Q: Which surface of the target does this minibinder cover? The target is a DUF493 domain-containing protein from Acidiferrobacter.

Target sequence: MATNGHDGKAPEILTFPCTIDIKAVGKHSPRFEALVHEIVSRHIGPQDLLSCTSRESRGGNYLAITLTIRATARTQLDAIYEALSARPEVLMAL

Starting binder: QKIKSKRKLTTKEIKKDPIYKKVKKQIKKLINSPTENKAVARSLRNPEYDTPYSVAIWLDKKKDEFTIIEWPNDEDENEPEKAIDFLFDLLEKQ

This is the structural model for those sequences.
């Protein structure tokens, strides 16, 4: 699988279906990962969440969540980013 | 991988900055957001957007301070992770 969400070249590289990482940053809290997971899961098929990992900032006060998903359409990706960006808990989504 | 640009600007300054025409919608969302701080990072690597590079923008409304981080859209992997590391450092210093 050669899909890369950061590739700056032509739309041809994002052919669907594809595997893409969605990343969200927020304050470290017991509920942040679950919030991100819930939001993304609403927009994908039940078998399209491939992995969910997290890491902390050096001071431990912030989390970055990475969800690897099977994306089936550009409008699906746009909807996911819009939903994440609408949440005050999500400081960055990329 | 190199950060192409990293700068801090007031609202007046960012409206005069060359980046403004490229991410005007994202800047307006930050200004109008009900939260005090929100980073906006969307993939701007697709040629159909107005910019050939990736941008992370963070607004501290109390200080009237945008932080802008730009890096080129290229095949070098880890660009989203580098943006997250810079955001983590920014957040931990607050």
């Amino acid at each position: 699988m050669a899909t890369n969400g950061h590739d700056g070249k032509a739309p041809e590289i994002l052919t669907f279906p594809c595997t893409i990482d969605i990343k969200a940053v927020g304050k470290h809290s017991p509920r942040f990962e679950a919030l991100v997971h819930e939001i993304v899961s609403r927009h994908i098929g039940p078998q399209d969440l491939l992995s969910c990992t997290s890491r902390e900032s050096r001071g431990g006060n912030y989390l970055a969540i990475t969800l690897t998903i099977r994306a089936t359409a550009r409008t699906q990706l746009d909807a996911i980013y819009e939903a994440l960006s609408a949440r005050p808990e999500v400081l960055m989504a990329l | 991988q190199k950060i192409k640009s990293k700068r801090k600007l007031t609202t007046k300054e960012i409206k005069k900055d060359p980046i403004y025409k490229k991410v005007k919608k994202q800047i307006k969302k930050l200004i109008n957001s009900p939260t005090e701080n929100k980073a906006v990072a969307r993939s701007l690597r697709n040629p159909e957007y107005d910019t050939p590079y990736s941008v992370a923008i963070w607004l501290d409304k109390k200080k009237d301070e945008f932080t802008i981080i730009e890096w080129p859209n290229d095949e070098d992997e880890n660009e989203p992770e580098k943006a997250i590391d810079f955001l983590f450092d920014l957040l931990e210093k607050q």

A: It covers a face of the target's beta sheet and the adjoining loops, where hydrophobic side chains lie beside positively charged ones. The binder's third helix rests across the sheet, and its second strand makes a backbone hydrogen bond near the target's C-terminus. All structures and binding effects here are inferred by computation rather than measured.

Q: Does Phe88Val, in the binder's third helix, weaken or strengthen the association?

A: It is predicted to weaken it, so the starting binder remains the working design. Phe88 spreads over the target's Val25, Glu56, Ser57, Tyr62, Leu63 and Ala64, of which valine reaches only Ser57 and Tyr62. The binder shifts, and its Leu87, Leu91 and Glu92 each lose some packing. A new salt bridge from binder Asp89 to target Arg58 does not compensate. Valine is probably too small to cover this broad patch.

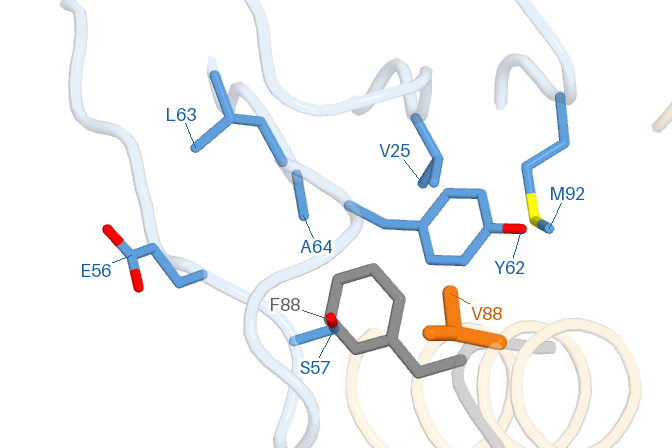
Phe88Val, with the old side chain in gray, the new one in orange, and target residues including Val25, Ser57, Tyr62 and Ala64 in blue. Each close-up shows one of several predicted models, with close polar atoms joined by dashes; the text follows the consensus of the predictions, so the two can differ.

Q: Does Glu81Gln, in the same helix, strengthen or weaken the complex?

A: Neither, by prediction, and Glu81 stays. The glutamate forms salt bridges with the target's Lys23 and Arg55, while neutral glutamine hydrogen-bonds to Arg55. As the pose adjusts, binder Lys38 and Val40 gain contacts, binder Ala41 leaves target Met92, and binder Lys25 nears the like-charged target Lys9. The charge at position 81 seems dispensable when a polar contact remains.

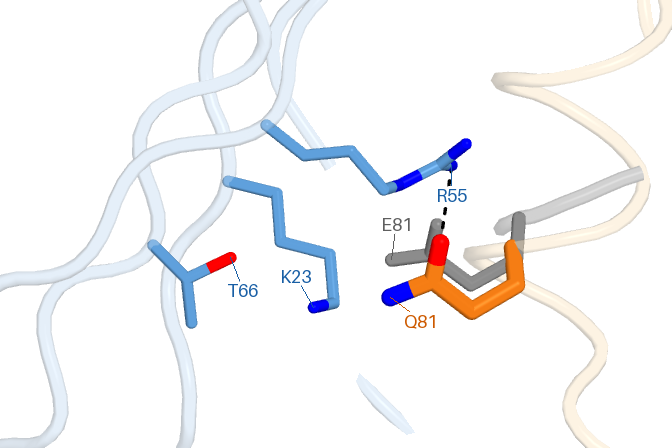
Glu81Gln beside the target's Lys23, Arg55 and Thr66.

Q: Does Lys38Gly, in the binder's second strand, disrupt the association?

A: No, the modelled association is about the same, and the mutation is not kept. Lys38 lies against the target's Ser85 and hydrogen-bonds to its backbone. With glycine, the binder moves somewhat and this position makes no lasting contact, which suggests that the Ser85 interaction adds little in the starting design.

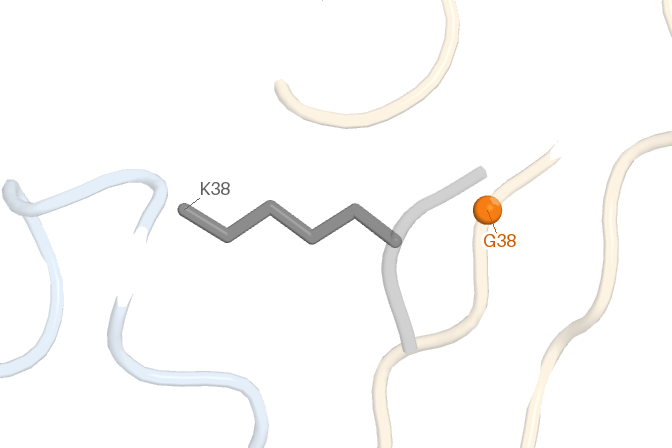
Lys38Gly, with the old binder superimposed on the new pose and no target residue near enough to draw.

Q: Quick question: does Glu75Lys make the binder bind better?

A: No, predicted binding hardly changes, so Glu75 stays. This binder loop residue has no stable partner on the target, and lysine, in a shifted pose, only grazes the target's Lys9. The position is probably too peripheral for a charge reversal to matter.

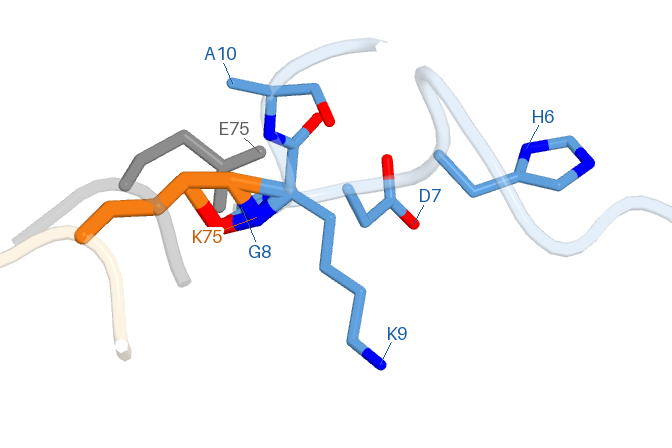
Glu75Lys near the target's His6 to Ala10 segment, including Lys9.

Q: True or false: Thr35Ser, in a binder loop, would cost some binding.

A: False. It brings a large predicted gain and enters the working design. Thr35 rests on the target's Pro88, whereas serine, a methyl group smaller, only brushes Arg87 and Pro88. The binder resettles, its Lys38 gaining a hydrogen bond to the backbone of target Val90 and its Ala41 leaving target Met92. A smaller residue may let the loop sit more comfortably. However, those same Lys38 and Ala41 changes accompany Glu81Gln without benefit, so the contacts do not fully explain the gain.

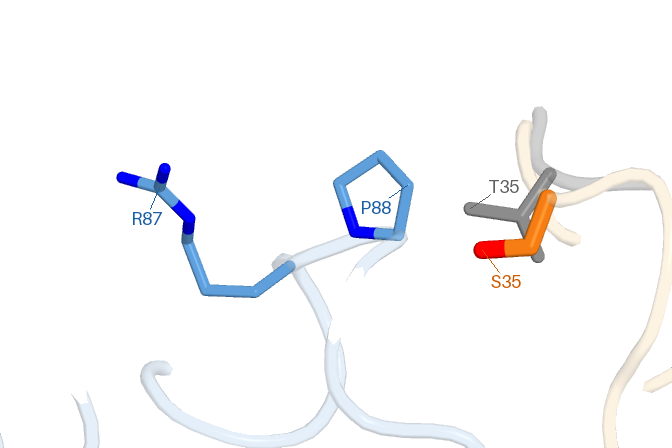
Thr35Ser by the target's Arg87 and Pro88, with the old binder superimposed on the new pose.

Q: Rank Thr51Ser against the working design: which binds more strongly?

A: The variant is computed to be stronger, so Ser51 is carried forward with Ser35. Neither threonine nor serine at this site in the binder's third strand keeps contact with the target. Elsewhere, binder Lys29 gains a hydrogen bond to the backbone of target Asp7, so the benefit is presumably indirect.

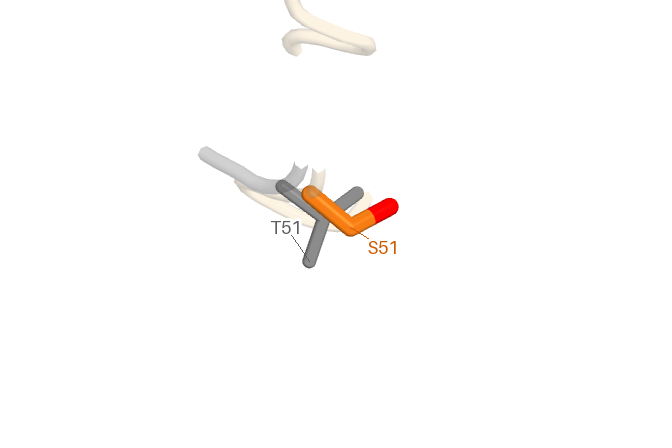
Thr51Ser, with no target residue close enough to show.

Q: Does Thr11Leu, in the binder's first helix, weaken or strengthen the association?

A: It weakens it greatly in the prediction, and Thr11 stays. Neither residue has a steady hold on the target, so the contacts offer no explanation. Threonine near the start of a helix can stabilize it through its hydroxyl group, and leucine might disturb the binder's own fold, but that is conjecture.

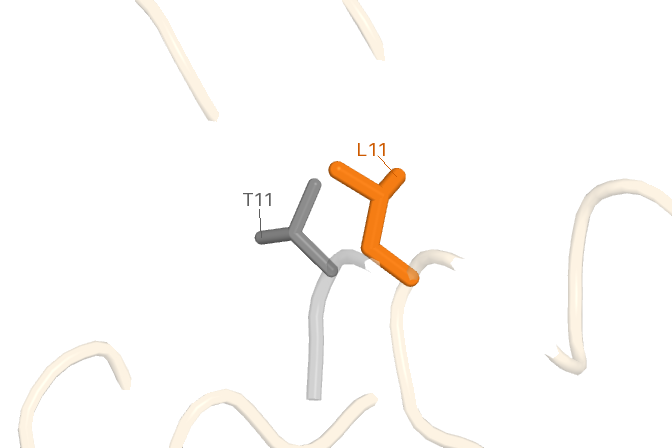
Thr11Leu, with no target residue within drawing range.

Q: Does Ile84Asp, in the binder's third helix, strengthen or weaken the complex?

A: It weakens the modelled complex and is set aside. Ile84 sits against the target's Lys23, Val25 and Ala64. Aspartate forms salt bridges with target Lys23 and Arg55 and still touches Ala64, but it gives up Val25, and the binder adopts a different pose. The new charge pairs apparently cannot repay the lost hydrophobic packing and the cost of stripping water from a carboxylate.

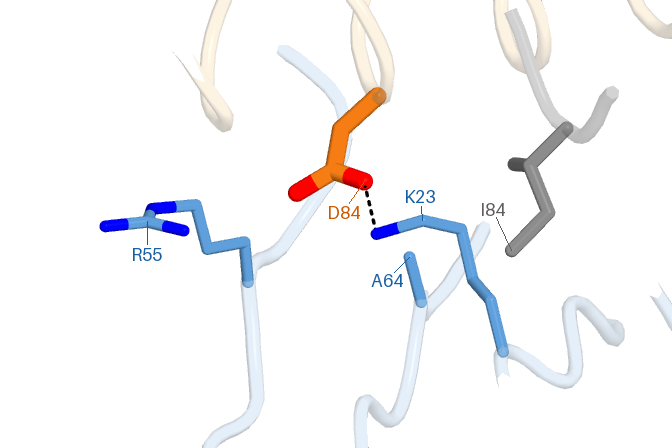
Ile84Asp among the target's Lys23, Arg55 and Ala64, with the old binder overlaid on the new pose.

Q: Does Leu87Met, a turn further along that helix, disrupt the association?

A: Yes, severely, according to the prediction, so Leu87 remains. Leucine spans the target's Val25 and Met92, while methionine keeps only Met92. The binder shifts, and its Gln26, Lys29 and Ala41 lose contacts with target Asp7. Hydrophobicity alone seems insufficient here: branched leucine probably fits in a way that the more flexible methionine does not.

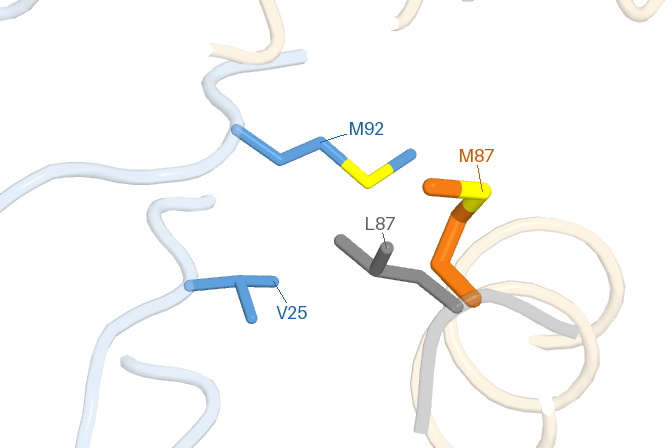
Leu87Met with the target's Val25 and Met92.

Q: Does Lys38Thr make the binder bind the target better?

A: No, it is predicted to bind far worse, and Lys38 stays. In the working design, this strand lysine hydrogen-bonds to the backbone of the target's Ser85, Arg87 and Val90 and leans on Ser85 and Leu91. Threonine holds none of these, the pose moves, and binder Gln26 and Lys29 lose contacts with target Asp7. Glycine is tolerated at the earlier step, but in a design where the lysine does less, which may explain the difference.

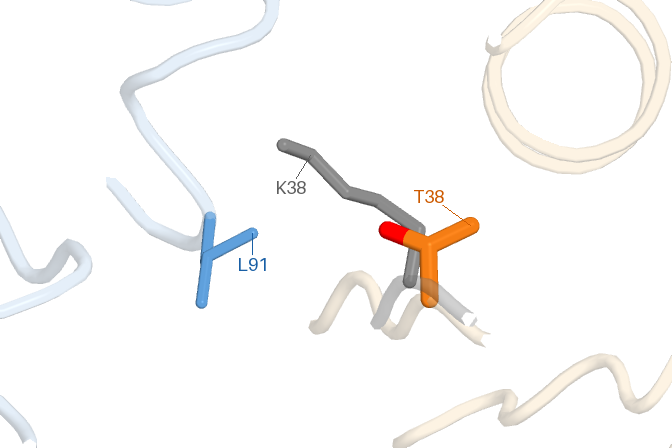
Lys38Thr near the target's Leu91, with the old binder overlaid on the new pose.

Q: True or false: Ala56Leu, in the binder's third strand, would cost some binding.

A: False. Predicted binding improves, and Leu56 joins Ser35 and Ser51 in the working design. Alanine makes no lasting contact, whereas leucine reaches the target's Met92. The added hydrophobic contact plausibly outweighs the packing that binder Lys38 loses against target Ser85.

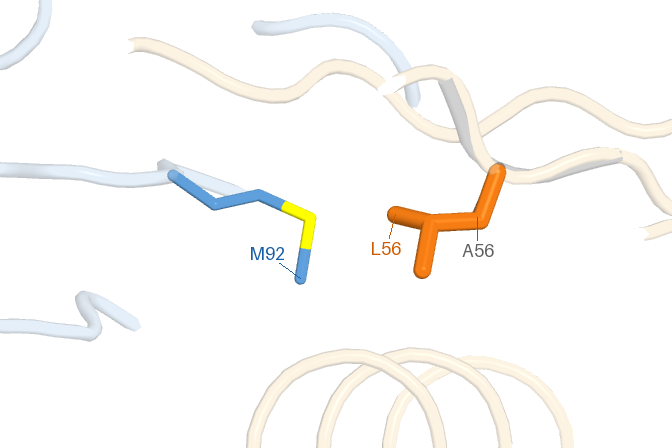
Ala56Leu next to the target's Met92.

Q: Which binds more strongly, Glu92Tyr or the working design?

A: The working design, by a wide predicted margin, so Glu92 is retained. Near the end of the binder's third helix, it hydrogen-bonds to the target's Ser57 and Asn61 and to the backbone of Gly59, Gly60 and Asn61, while resting against Tyr62. With tyrosine, the binder cannot be placed reliably, so its new contacts are unknown. A carboxylate suits a loop that offers hydrogen-bond donors, and a bulky neutral ring probably cannot replace it.

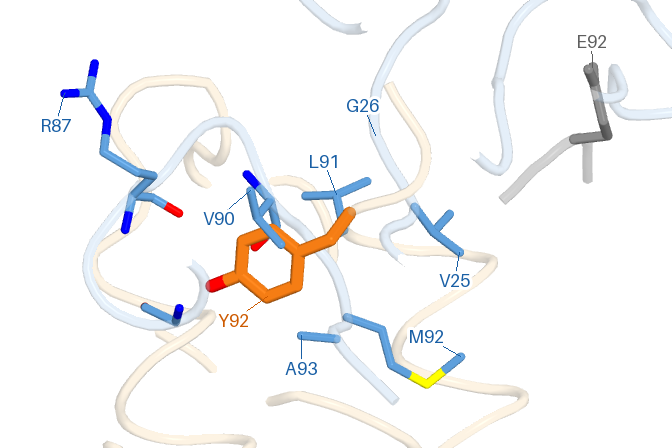
Glu92Tyr, with the variant overlaid on the earlier design's pose and target residues including Val25, Val90, Leu91 and Met92.

Q: Does Pro80Ala weaken or strengthen the association?

A: Neither, as modelled, and Pro80 stays. At this position early in the binder's third helix, both proline and alanine lie against the target's Lys23. The contact does not appear to need the proline ring.

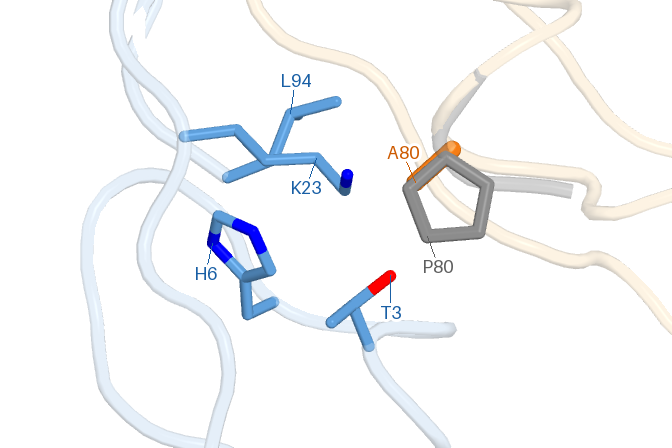
Pro80Ala with the target's Thr3, His6, Lys23 and Leu94.

Q: Does Ala41Val, in the binder's second strand, strengthen or weaken the complex?

A: It is expected to do neither and is not adopted. Ala41 makes a backbone-to-backbone hydrogen bond with the target's Asp7. Valine instead touches target Leu94, while binder Leu56 loses its contact with target Met92. The gain and the losses may roughly cancel.

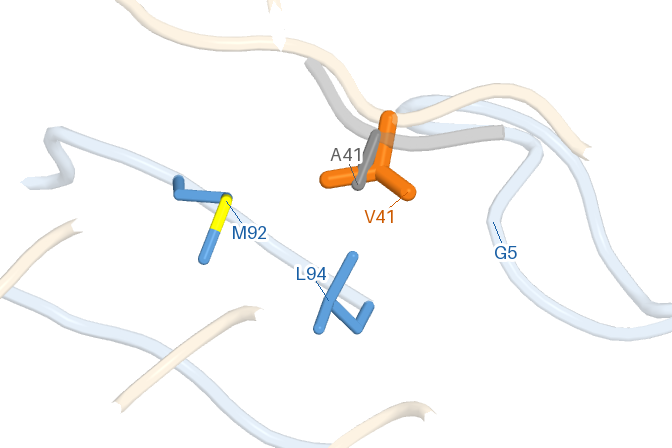
Ala41Val with the target's Gly5, Met92 and Leu94.

Q: Does Leu59Val disrupt the association?

A: No, the predicted association is essentially unaffected, and the working design stands. Neither side chain at this position in the binder's third strand engages the target, and valine generally suits strands, so the fold probably accommodates it.

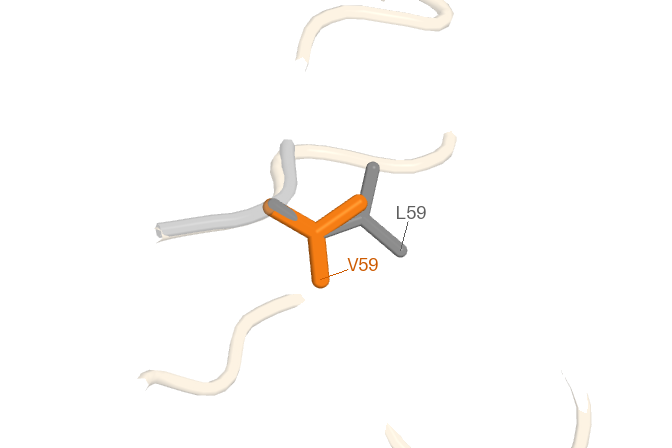
Leu59Val, with no target residue near enough to appear.

Q: Does Arg42Lys, in the binder's second strand, improve binding?

A: No, computed binding stays about level, and Arg42 is kept. Both positively charged side chains only skim the target's His6 and Asp7. Binder Glu81 gains some packing against target Lys23, with no evident benefit. So light a contact probably makes few demands on side-chain shape.

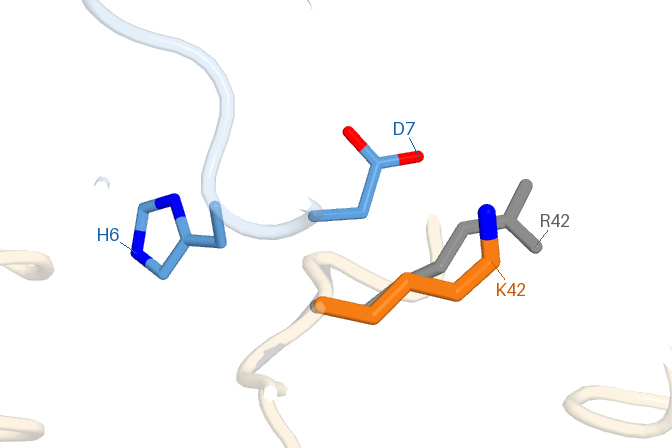
Arg42Lys beside the target's His6 and Asp7.

Q: True or false: Leu87Pro would cost the binder some of its binding.

A: True. The predicted loss is large, and Leu87 stays. Leucine covers the target's Val25 and Met92, while the proline variant has no dependable pose from which to read contacts. Proline is shorter and lacks the backbone NH that a helix needs, so it likely both removes packing and distorts the binder's third helix.

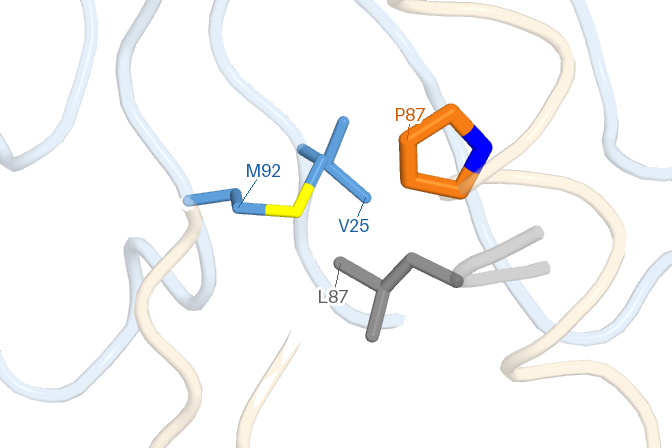
Leu87Pro with the target's Val25 and Met92.

Q: How does Lys38Gln rank against the working design?

A: They look equivalent in the prediction, so Lys38 stays. Lysine reaches the backbone of the target's Ser85, Arg87 and Val90 and touches Leu91, while glutamine keeps only the Ser85 hydrogen bond. Binder Gln26 also lets go of target Asp7, so that loss alone is unlikely to explain the threonine result. A long polar side chain that still reaches the target's backbone may be enough.

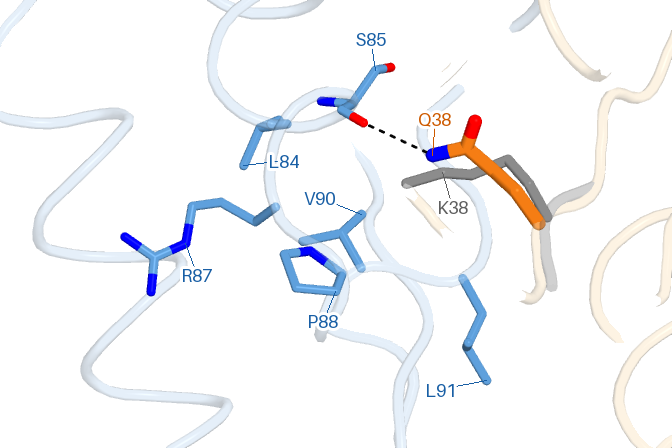
Lys38Gln with target residues including Ser85, Arg87, Val90 and Leu91.

Q: Which design comes out best overall?

A: The one carrying Thr35Ser, Thr51Ser and Ala56Leu. It is predicted to bind far better than the starting binder, and its interface is modelled with confidence.

Final binder: QKIKSKRKLTTKEIKKDPIYKKVKKQIKKLINSPSENKAVARSLRNPEYDSPYSVLIWLDKKKDEFTIIEWPNDEDENEPEKAIDFLFDLLEKQ

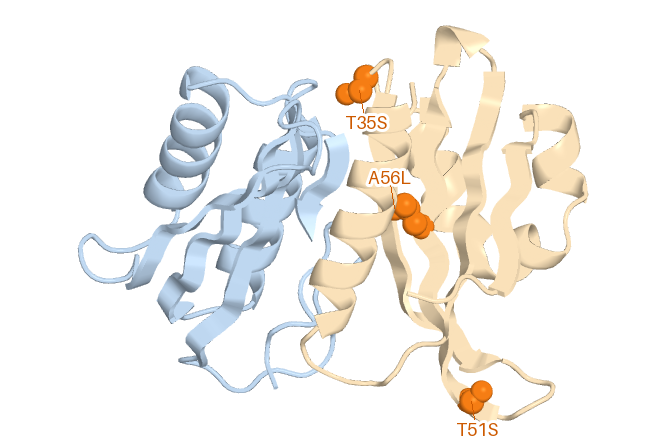
The whole final complex, with the target in pale blue, the binder in pale orange, and the side chains changed by Thr35Ser, Thr51Ser and Ala56Leu as orange spheres.

Q: What does this target want from a binder?

A: The predictions favor a helix with well-fitted hydrophobic side chains, the binder's Ile84, Leu87 and Phe88, over the target's Val25, Ala64 and Met92. They also favor Glu92 on that helix, hydrogen-bonding into the target's loop from Ser57 to Asn61.

Beside the helix, the binder's Ala39 pairs with the backbone of target Leu91. Here the models prefer a long polar residue, lysine or glutamine, at binder position 38 in the improved design, and leucine at 56 to reach target Met92. Serine is favored over threonine at binder positions 35 and 51, for less certain reasons. Binder positions 41, 42, 59, 75, 80 and 81 tolerate the substitutions tried, without predicted gain.

The predictions argue against shrinking the binder's Phe88 to valine, putting aspartate at 84, using methionine or proline at 87, or placing tyrosine at 92 or threonine at 38. They also disfavor leucine at 11, even though that position lies away from the interface.